The target is a transcriptional regulator of the Rrf2 family from Lachnospiraceae, possibly just one domain of the protein. The site spans helices and loops, mixing nonpolar side chains with charged ones.

Target sequence: MITNETDYAIRIIRALEDGQVHSVKVLCEEENIPLKFAYKILGKLRDAGIVSSTSGVHGGSRLIGDLRQFTLLDLMGILENRSELRKCLTPGYRCDWKDKKNCSCQVQEGLLKIQKKIDRELSRYTIYDLLHGNPDLKE

Starting 77-residue minibinder: GMLRFRVLLFRAKRAIAYGEPDAAEPLRALHDQYRADERNPDLSPGTLRRIRRKYRKFLREYRDLIEADPALRRVLQ

Backbone model:
């Protein structure tokens, strides 16, 4: 699911699209983003090579990543946000019910099929396409 | 670079976790990107250190799944 963090990240990226350094405080006021969430998100975007930061009185953040190189699903993964419909679809999750019953979980199998369809749709748009309303079909 | 590595890392994790029949392909793309980054003189030492750390963590977290699938094991040999 699209989380508040993913939504805020898209707003931040949009605000930085001109490639100039933007004050984080000013950006948050303009985009209606809580300041503490913005710093958390910018940290993740910086770690992934999407933005860079400059310290100091005139410091801020600027976009350095190529928005045509990653999709909405990729962004959600970079933010470590879950796109899974349920927790049990998470890699490495162990289902206590399945372990105790020593059987497969048909609900998990069905939800995984639906999740794959959702992932395909989330992978159809680069971030550039999403921001500019010009999505290309991707397999 | 870091962005490309992070994208391929996520895609490999997802393909392996979901048991996709062609999961070896995104794993190979990730592995090839890692080797390219190791040889890339334009990457700062700090960036390369972060890439190595993430790659090693991935290999530890997904070890059981990779070892259970001969096609995945072959990618990393």

All structures and effects described here come from computation, not measurement. Substitutions are always in the binder, and each variant is compared with the baseline, the best design so far.

## Leu3Arg and Phe10Tyr

What is the effect of Leu3Arg with Phe10Tyr, on the binder's first helix? Leu3 packs against target Ile50, Gly65 and Phe70, and Phe10 against target Leu73, Asp74 and Gly77.

Predicted binding suffers badly, and no reliable pose emerges. Both substitutions add polarity at packing positions, but either could be responsible.

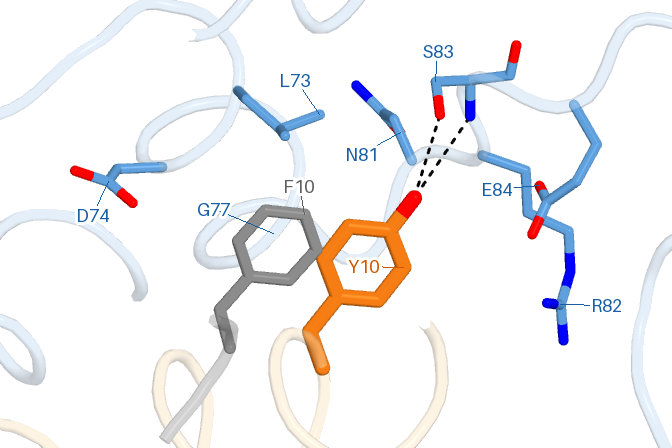
Phe10Tyr near target Leu73, Asp74 and Gly77, with the old side chain gray, the new one orange and target residues blue. The close-ups each come from a single predicted structure, whose polar contacts are dashed; only those that persist from model to model count as bonds in the text.

## Leu3Ile

Does Leu3Ile alone make the binder stick better? Besides its packing, Leu3 shares a backbone hydrogen bond with target Ala48.

No, predicted binding is much worse. Ile3 keeps that bond but trades target Gly65 for Ala48 and Gly49, and binder Lys54 loses its salt bridge to target Asp47. Branching nearer the backbone probably fits this patch poorly.

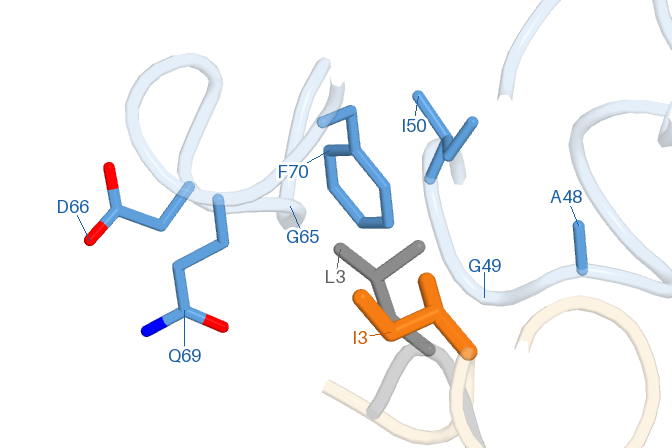
Leu3Ile beside target Ala48, Ile50, Gly65 and Phe70.

## Ala17Gly and Pro70Ala

Would Ala17Gly with Pro70Ala compromise the hold? Ala17 rests on target Pro91, while Pro70, in the fourth helix, has no steady target contact.

Unlikely; the predicted hold tightens, and this becomes the baseline. Gly17 only grazes Pro91, Ala70 makes no lasting contact, and binder Tyr18 loses a hydrogen bond to target Lys116. These contacts do not explain the gain.

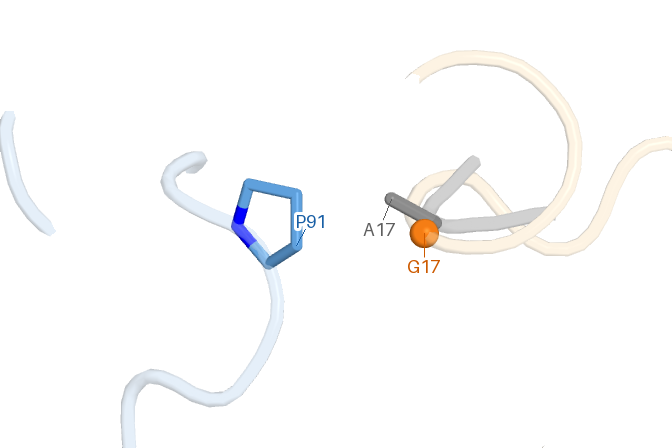
Ala17Gly next to target Pro91.

## Arg14Tyr

Is the Arg14Tyr variant a stronger binder? Arg14, on the first helix, hydrogen-bonds to target Ser83 and forms salt bridges with Glu84 and Asp119.

Yes, it is predicted to be stronger, and it is carried forward. Tyr14 packs against target Arg82 and Asp119 and hydrogen-bonds to the latter, while binder Phe10 gains contact with Arg82. A ring may suit the neighbourhood of Arg82 better than another positive charge.

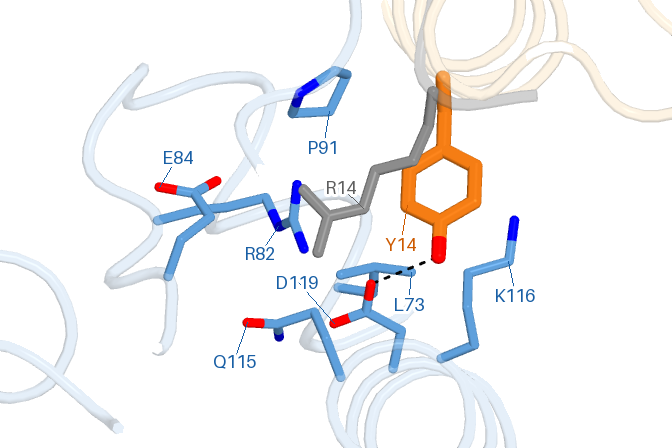
Arg14Tyr among target Arg82, Glu84 and Asp119.

## Pro26Asn and Lys54Arg

How do Pro26Asn and Lys54Arg affect binding? Pro26, in the second helix, has no steady target contact; Lys54, in the third, forms a salt bridge with target Asp47.

Predicted binding improves, and both join the baseline. Arg54 keeps the bridge, and Asn26 stays off the interface. Arginine may pair better with the carboxylate, or removing proline may steady the helix; the two cannot be separated here.

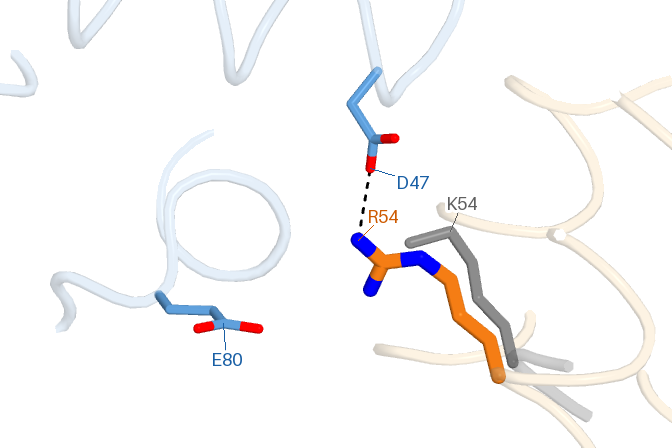
Lys54Arg near target Asp47 and Glu80.

## Glu20Asp and Arg54Tyr

Do Glu20Asp and Arg54Tyr help the binder stick? Glu20, in a loop, forms a salt bridge with target Lys116, as Arg54 does with target Asp47.

No, predicted binding stays roughly where it was, and the baseline stands. Asp20 preserves its bridge, while Tyr54 packs against Asp47 and hydrogen-bonds to it. Keeping both partners engaged may be enough.

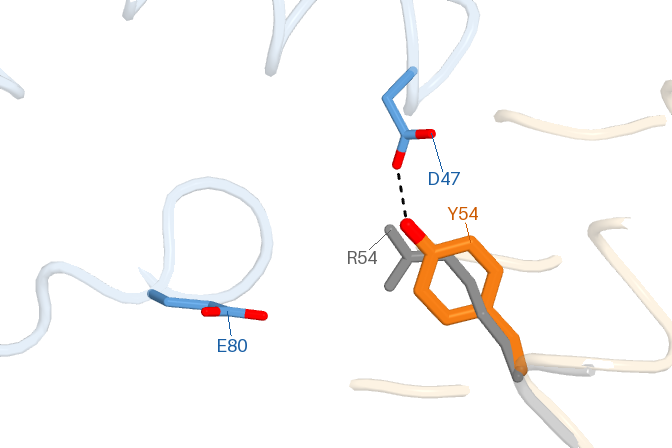
Arg54Tyr near target Asp47 and Glu80.

## Met2Ile and Tyr18Trp

Would Met2Ile with Tyr18Trp loosen the grip? Met2 touches target Ala48. Tyr18, on the same helix, lies against target Pro91, Leu112 and Lys116 and hydrogen-bonds to the backbone of Leu89.

Yes, the predicted grip is far looser. Ile2 still touches Ala48. Trp18 adds packing with Leu89 and Gln115 but loses the hydrogen bond and Lys116. The missing hydroxyl may matter, though Ile2 could share the blame.

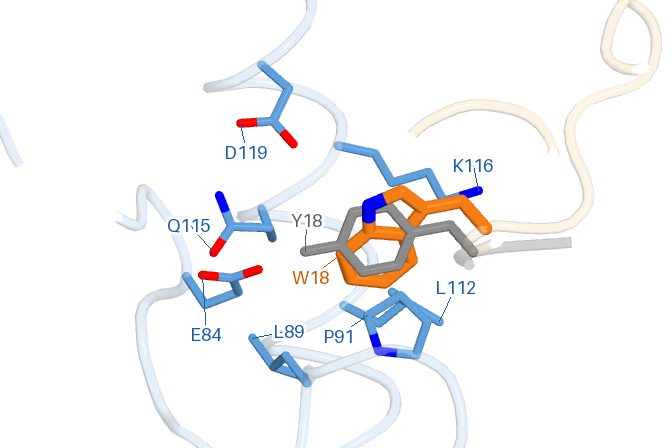
Tyr18Trp among target Leu89, Pro91, Leu112, Gln115 and Lys116.

## Arg11Tyr and Tyr18Leu

Is a variant with Arg11Tyr and Tyr18Leu stronger? Arg11, on the first helix, forms a salt bridge with target Asp74, and Tyr18 spans target Leu89, Pro91, Leu112 and Lys116.

No, it is predicted to be far weaker, with no dependable placement on the target. Losing a charge pair, a hydrogen-bonding ring, or both could account for this.

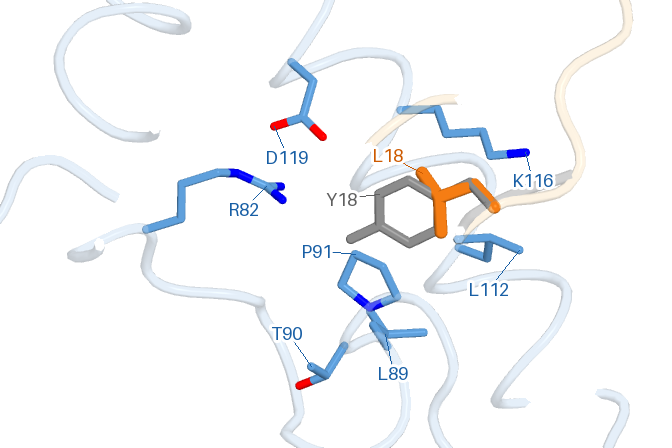
Tyr18Leu, laid onto the earlier design's pose, near target Leu89, Pro91, Leu112 and Lys116.

## Tyr14Ser and Glu20Met

What comes of Tyr14Ser with Glu20Met? Tyr14 contacts target Arg82 and Asp119, and Glu20 pairs with target Lys116.

Predicted binding suffers greatly. Ser14 just brushes Arg82, apparently too short to bring its hydroxyl to Asp119. Met20 lies against Lys116 but cannot form a salt bridge. Both losses may contribute.

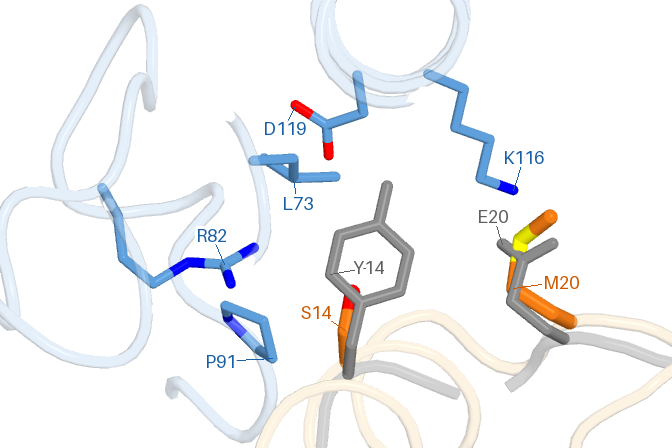
Tyr14Ser and Glu20Met near target Arg82, Lys116 and Asp119.

## Leu3Ile and Glu20Lys

Does Leu3Ile with Glu20Lys improve attachment? Leu3 sits on target Ile50, Gly65 and Phe70, while Glu20 complements the charge of target Lys116.

No, modelled binding is much worse. Ile3 again misses Gly65, Lys20 brings a like charge close to Lys116, and binder Tyr18 loses contact with that lysine. Repulsion is plausible, but Leu3Ile was already costly alone.

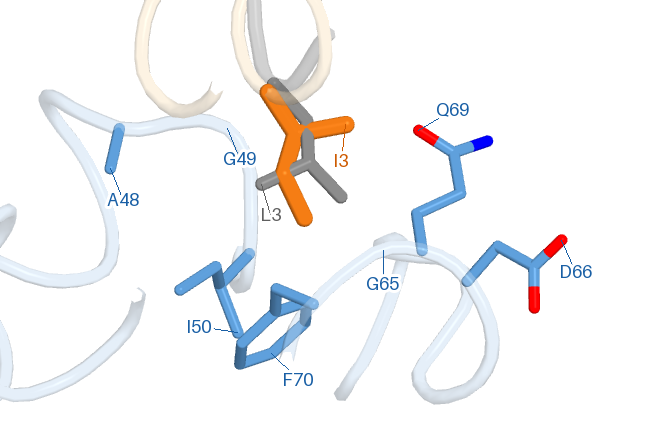
Leu3Ile near target Ile50, Gly65 and Phe70.

## Leu3Val and Arg6Lys

Would Leu3Val with Arg6Lys weaken the hold? Leu3 covers target Ile50, Gly65 and Phe70. Arg6, one turn along, forms a salt bridge with target Asp47, packs against Ala48 and Ile78, and hydrogen-bonds to the Ile78 backbone.

Yes, the expected hold weakens sharply. Val3 picks up Gly49 but loses Gly65 and Phe70, and Lys6 keeps everything except the hydrogen bond. Valine probably lacks the reach, and lysine lacks arginine's spread of hydrogen-bond donors.

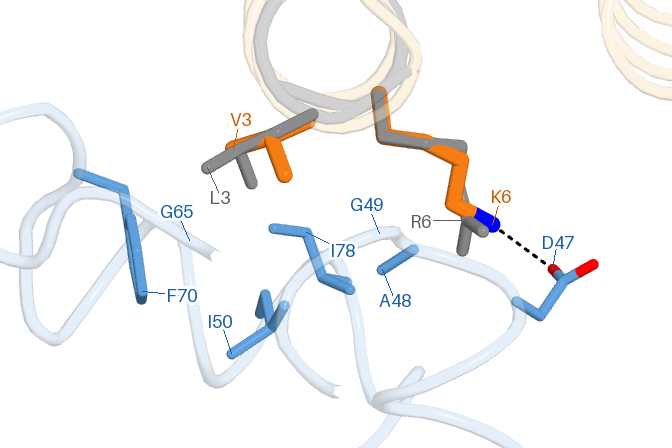
Leu3Val and Arg6Lys near target Asp47, Ile50, Phe70 and Ile78.

## Arg11Tyr and Arg50Lys

Do Arg11Tyr and Arg50Lys give a stronger binder? Arg11 pairs with target Asp74, and Arg50, in the third helix, hydrogen-bonds to the backbone of target Asp47.

No, the prediction is far weaker and the pose uncertain. Both variants containing Arg11Tyr behave this way, suggesting that the Asp74 bridge matters, although neither isolates it.

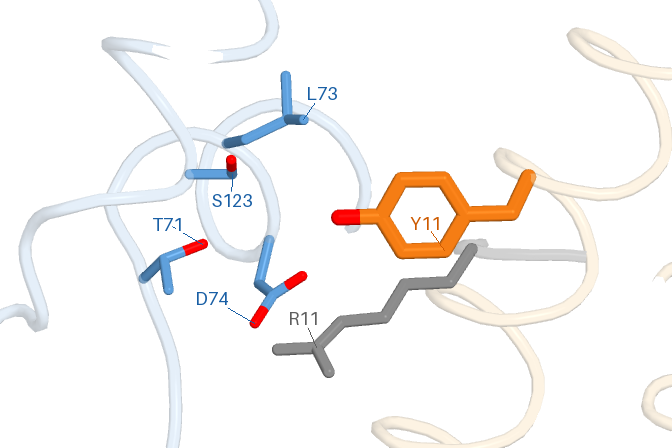
Arg11Tyr near target Leu73 and Asp74.

## Met2Gln and Tyr14Phe

How does binding respond to Met2Gln with Tyr14Phe? Met2 rests on target Ala48, while Tyr14 packs against target Arg82 and hydrogen-bonds to Asp119.

Predicted binding falls steeply, leaving no trustworthy pose. Phenylalanine lacks the hydroxyl for Asp119, and glutamine is a more polar neighbour for Ala48. Either might be the cause.

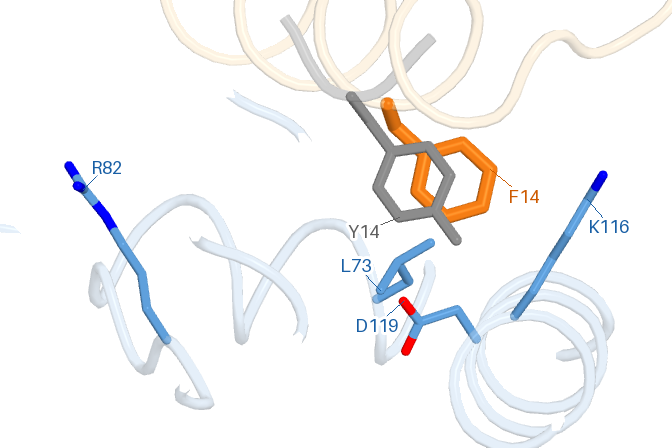
Tyr14Phe near target Arg82 and Asp119.

## Val7Ser

Does Val7Ser make the binder stick better? Val7, on the first helix, only skims target Gln69, Phe70, Asp74 and Ile78.

No, predicted binding is much worse, and no convincing complex forms. Such light contacts hardly explain this; valine may shield the nonpolar Phe70 and Ile78 from water or support the binder's fold.

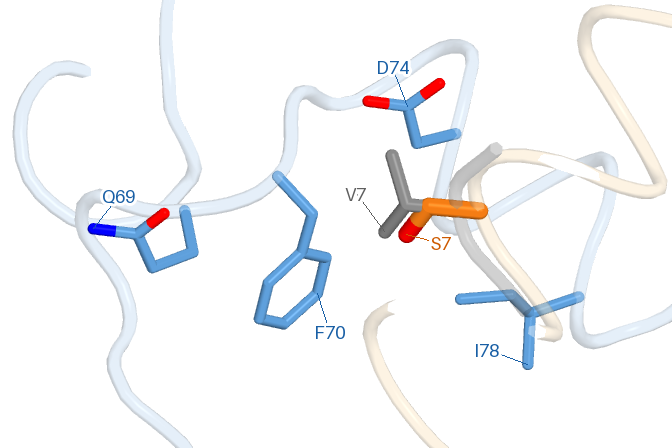
Val7Ser near target Gln69, Phe70, Asp74 and Ile78.

## Tyr18Glu

Would Tyr18Glu compromise the hold? Tyr18 bonds to the backbone of target Leu89 and packs against Pro91, Leu112 and Lys116.

Yes, the modelled hold weakens. Glu18 makes only glancing contact with Lys116, and binder Arg6 stops packing against target Ile78. A nearby opposite charge apparently cannot replace the ring's packing and hydrogen bond.

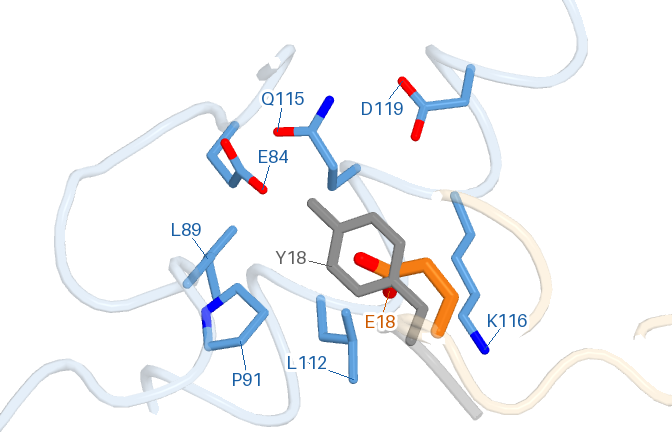
Tyr18Glu among target Leu89, Pro91, Leu112 and Lys116.

## Glu20Tyr

Is the Glu20Tyr variant stronger? Glu20 reaches from its loop to form a salt bridge with target Lys116.

No, it is predicted to be far weaker. Tyr20 packs against Lys116 and hydrogen-bonds to target Asp119, but binder Tyr18 loses its packing on Lys116, and Arg6 its packing on target Ile78. Negative charge seems important here, since only the variant with aspartate holds level.

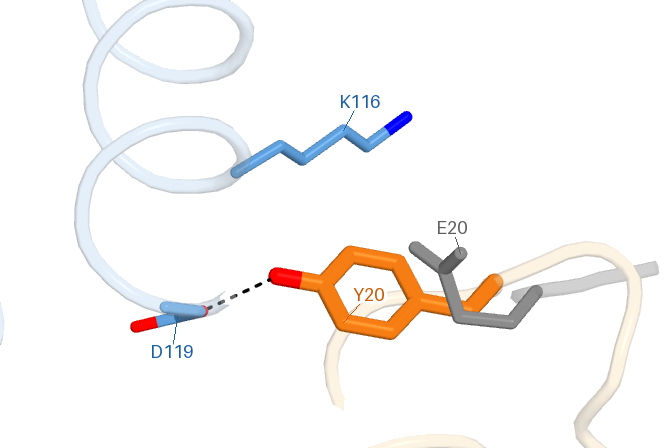
Glu20Tyr beside target Lys116 and Asp119.

## What the target wants

The best design carries Arg14Tyr, Ala17Gly, Pro26Asn, Lys54Arg and Pro70Ala. Its interface is confidently modelled, with predicted binding far better than at the start.

Final sequence: GMLRFRVLLFRAKYAIGYGEPDAAENLRALHDQYRADERNPDLSPGTLRRIRRRYRKFLREYRDLIEADAALRRVLQ

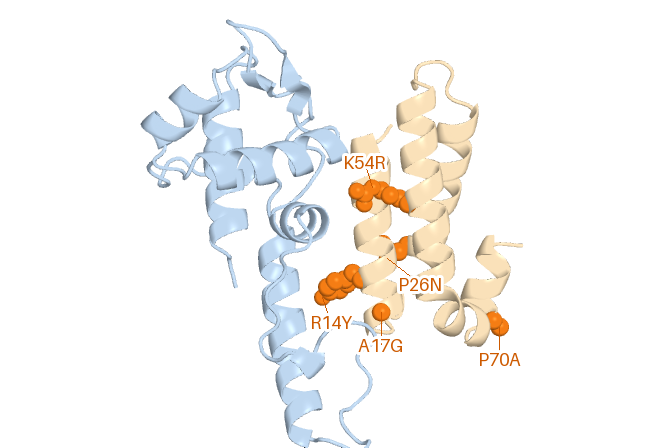
The final complex, with the target pale blue, the binder pale orange and side chains that differ from the start as orange spheres.

The predictions favor an interface carried mainly by the binder's first helix: leucine at 3 against target Ile50 and Phe70, valine at 7, and tyrosines at 14 and 18 that both pack and hydrogen-bond, to target Asp119 and the Leu89 backbone respectively. They also favor an acidic residue at 20, facing target Lys116.

Evidence from paired substitutions is less certain, but supports keeping binder Met2, Phe10 and Gly17, which finally shares a backbone hydrogen bond with target Gly92. The same goes for binder Arg6 and Arg50 at target Asp47, and Arg11 at target Asp74. Position 54 appears to accept arginine or tyrosine.

The predictions argue against early branching at 3, serine at 7, replacing either interface tyrosine, and giving up the negative charge at 20.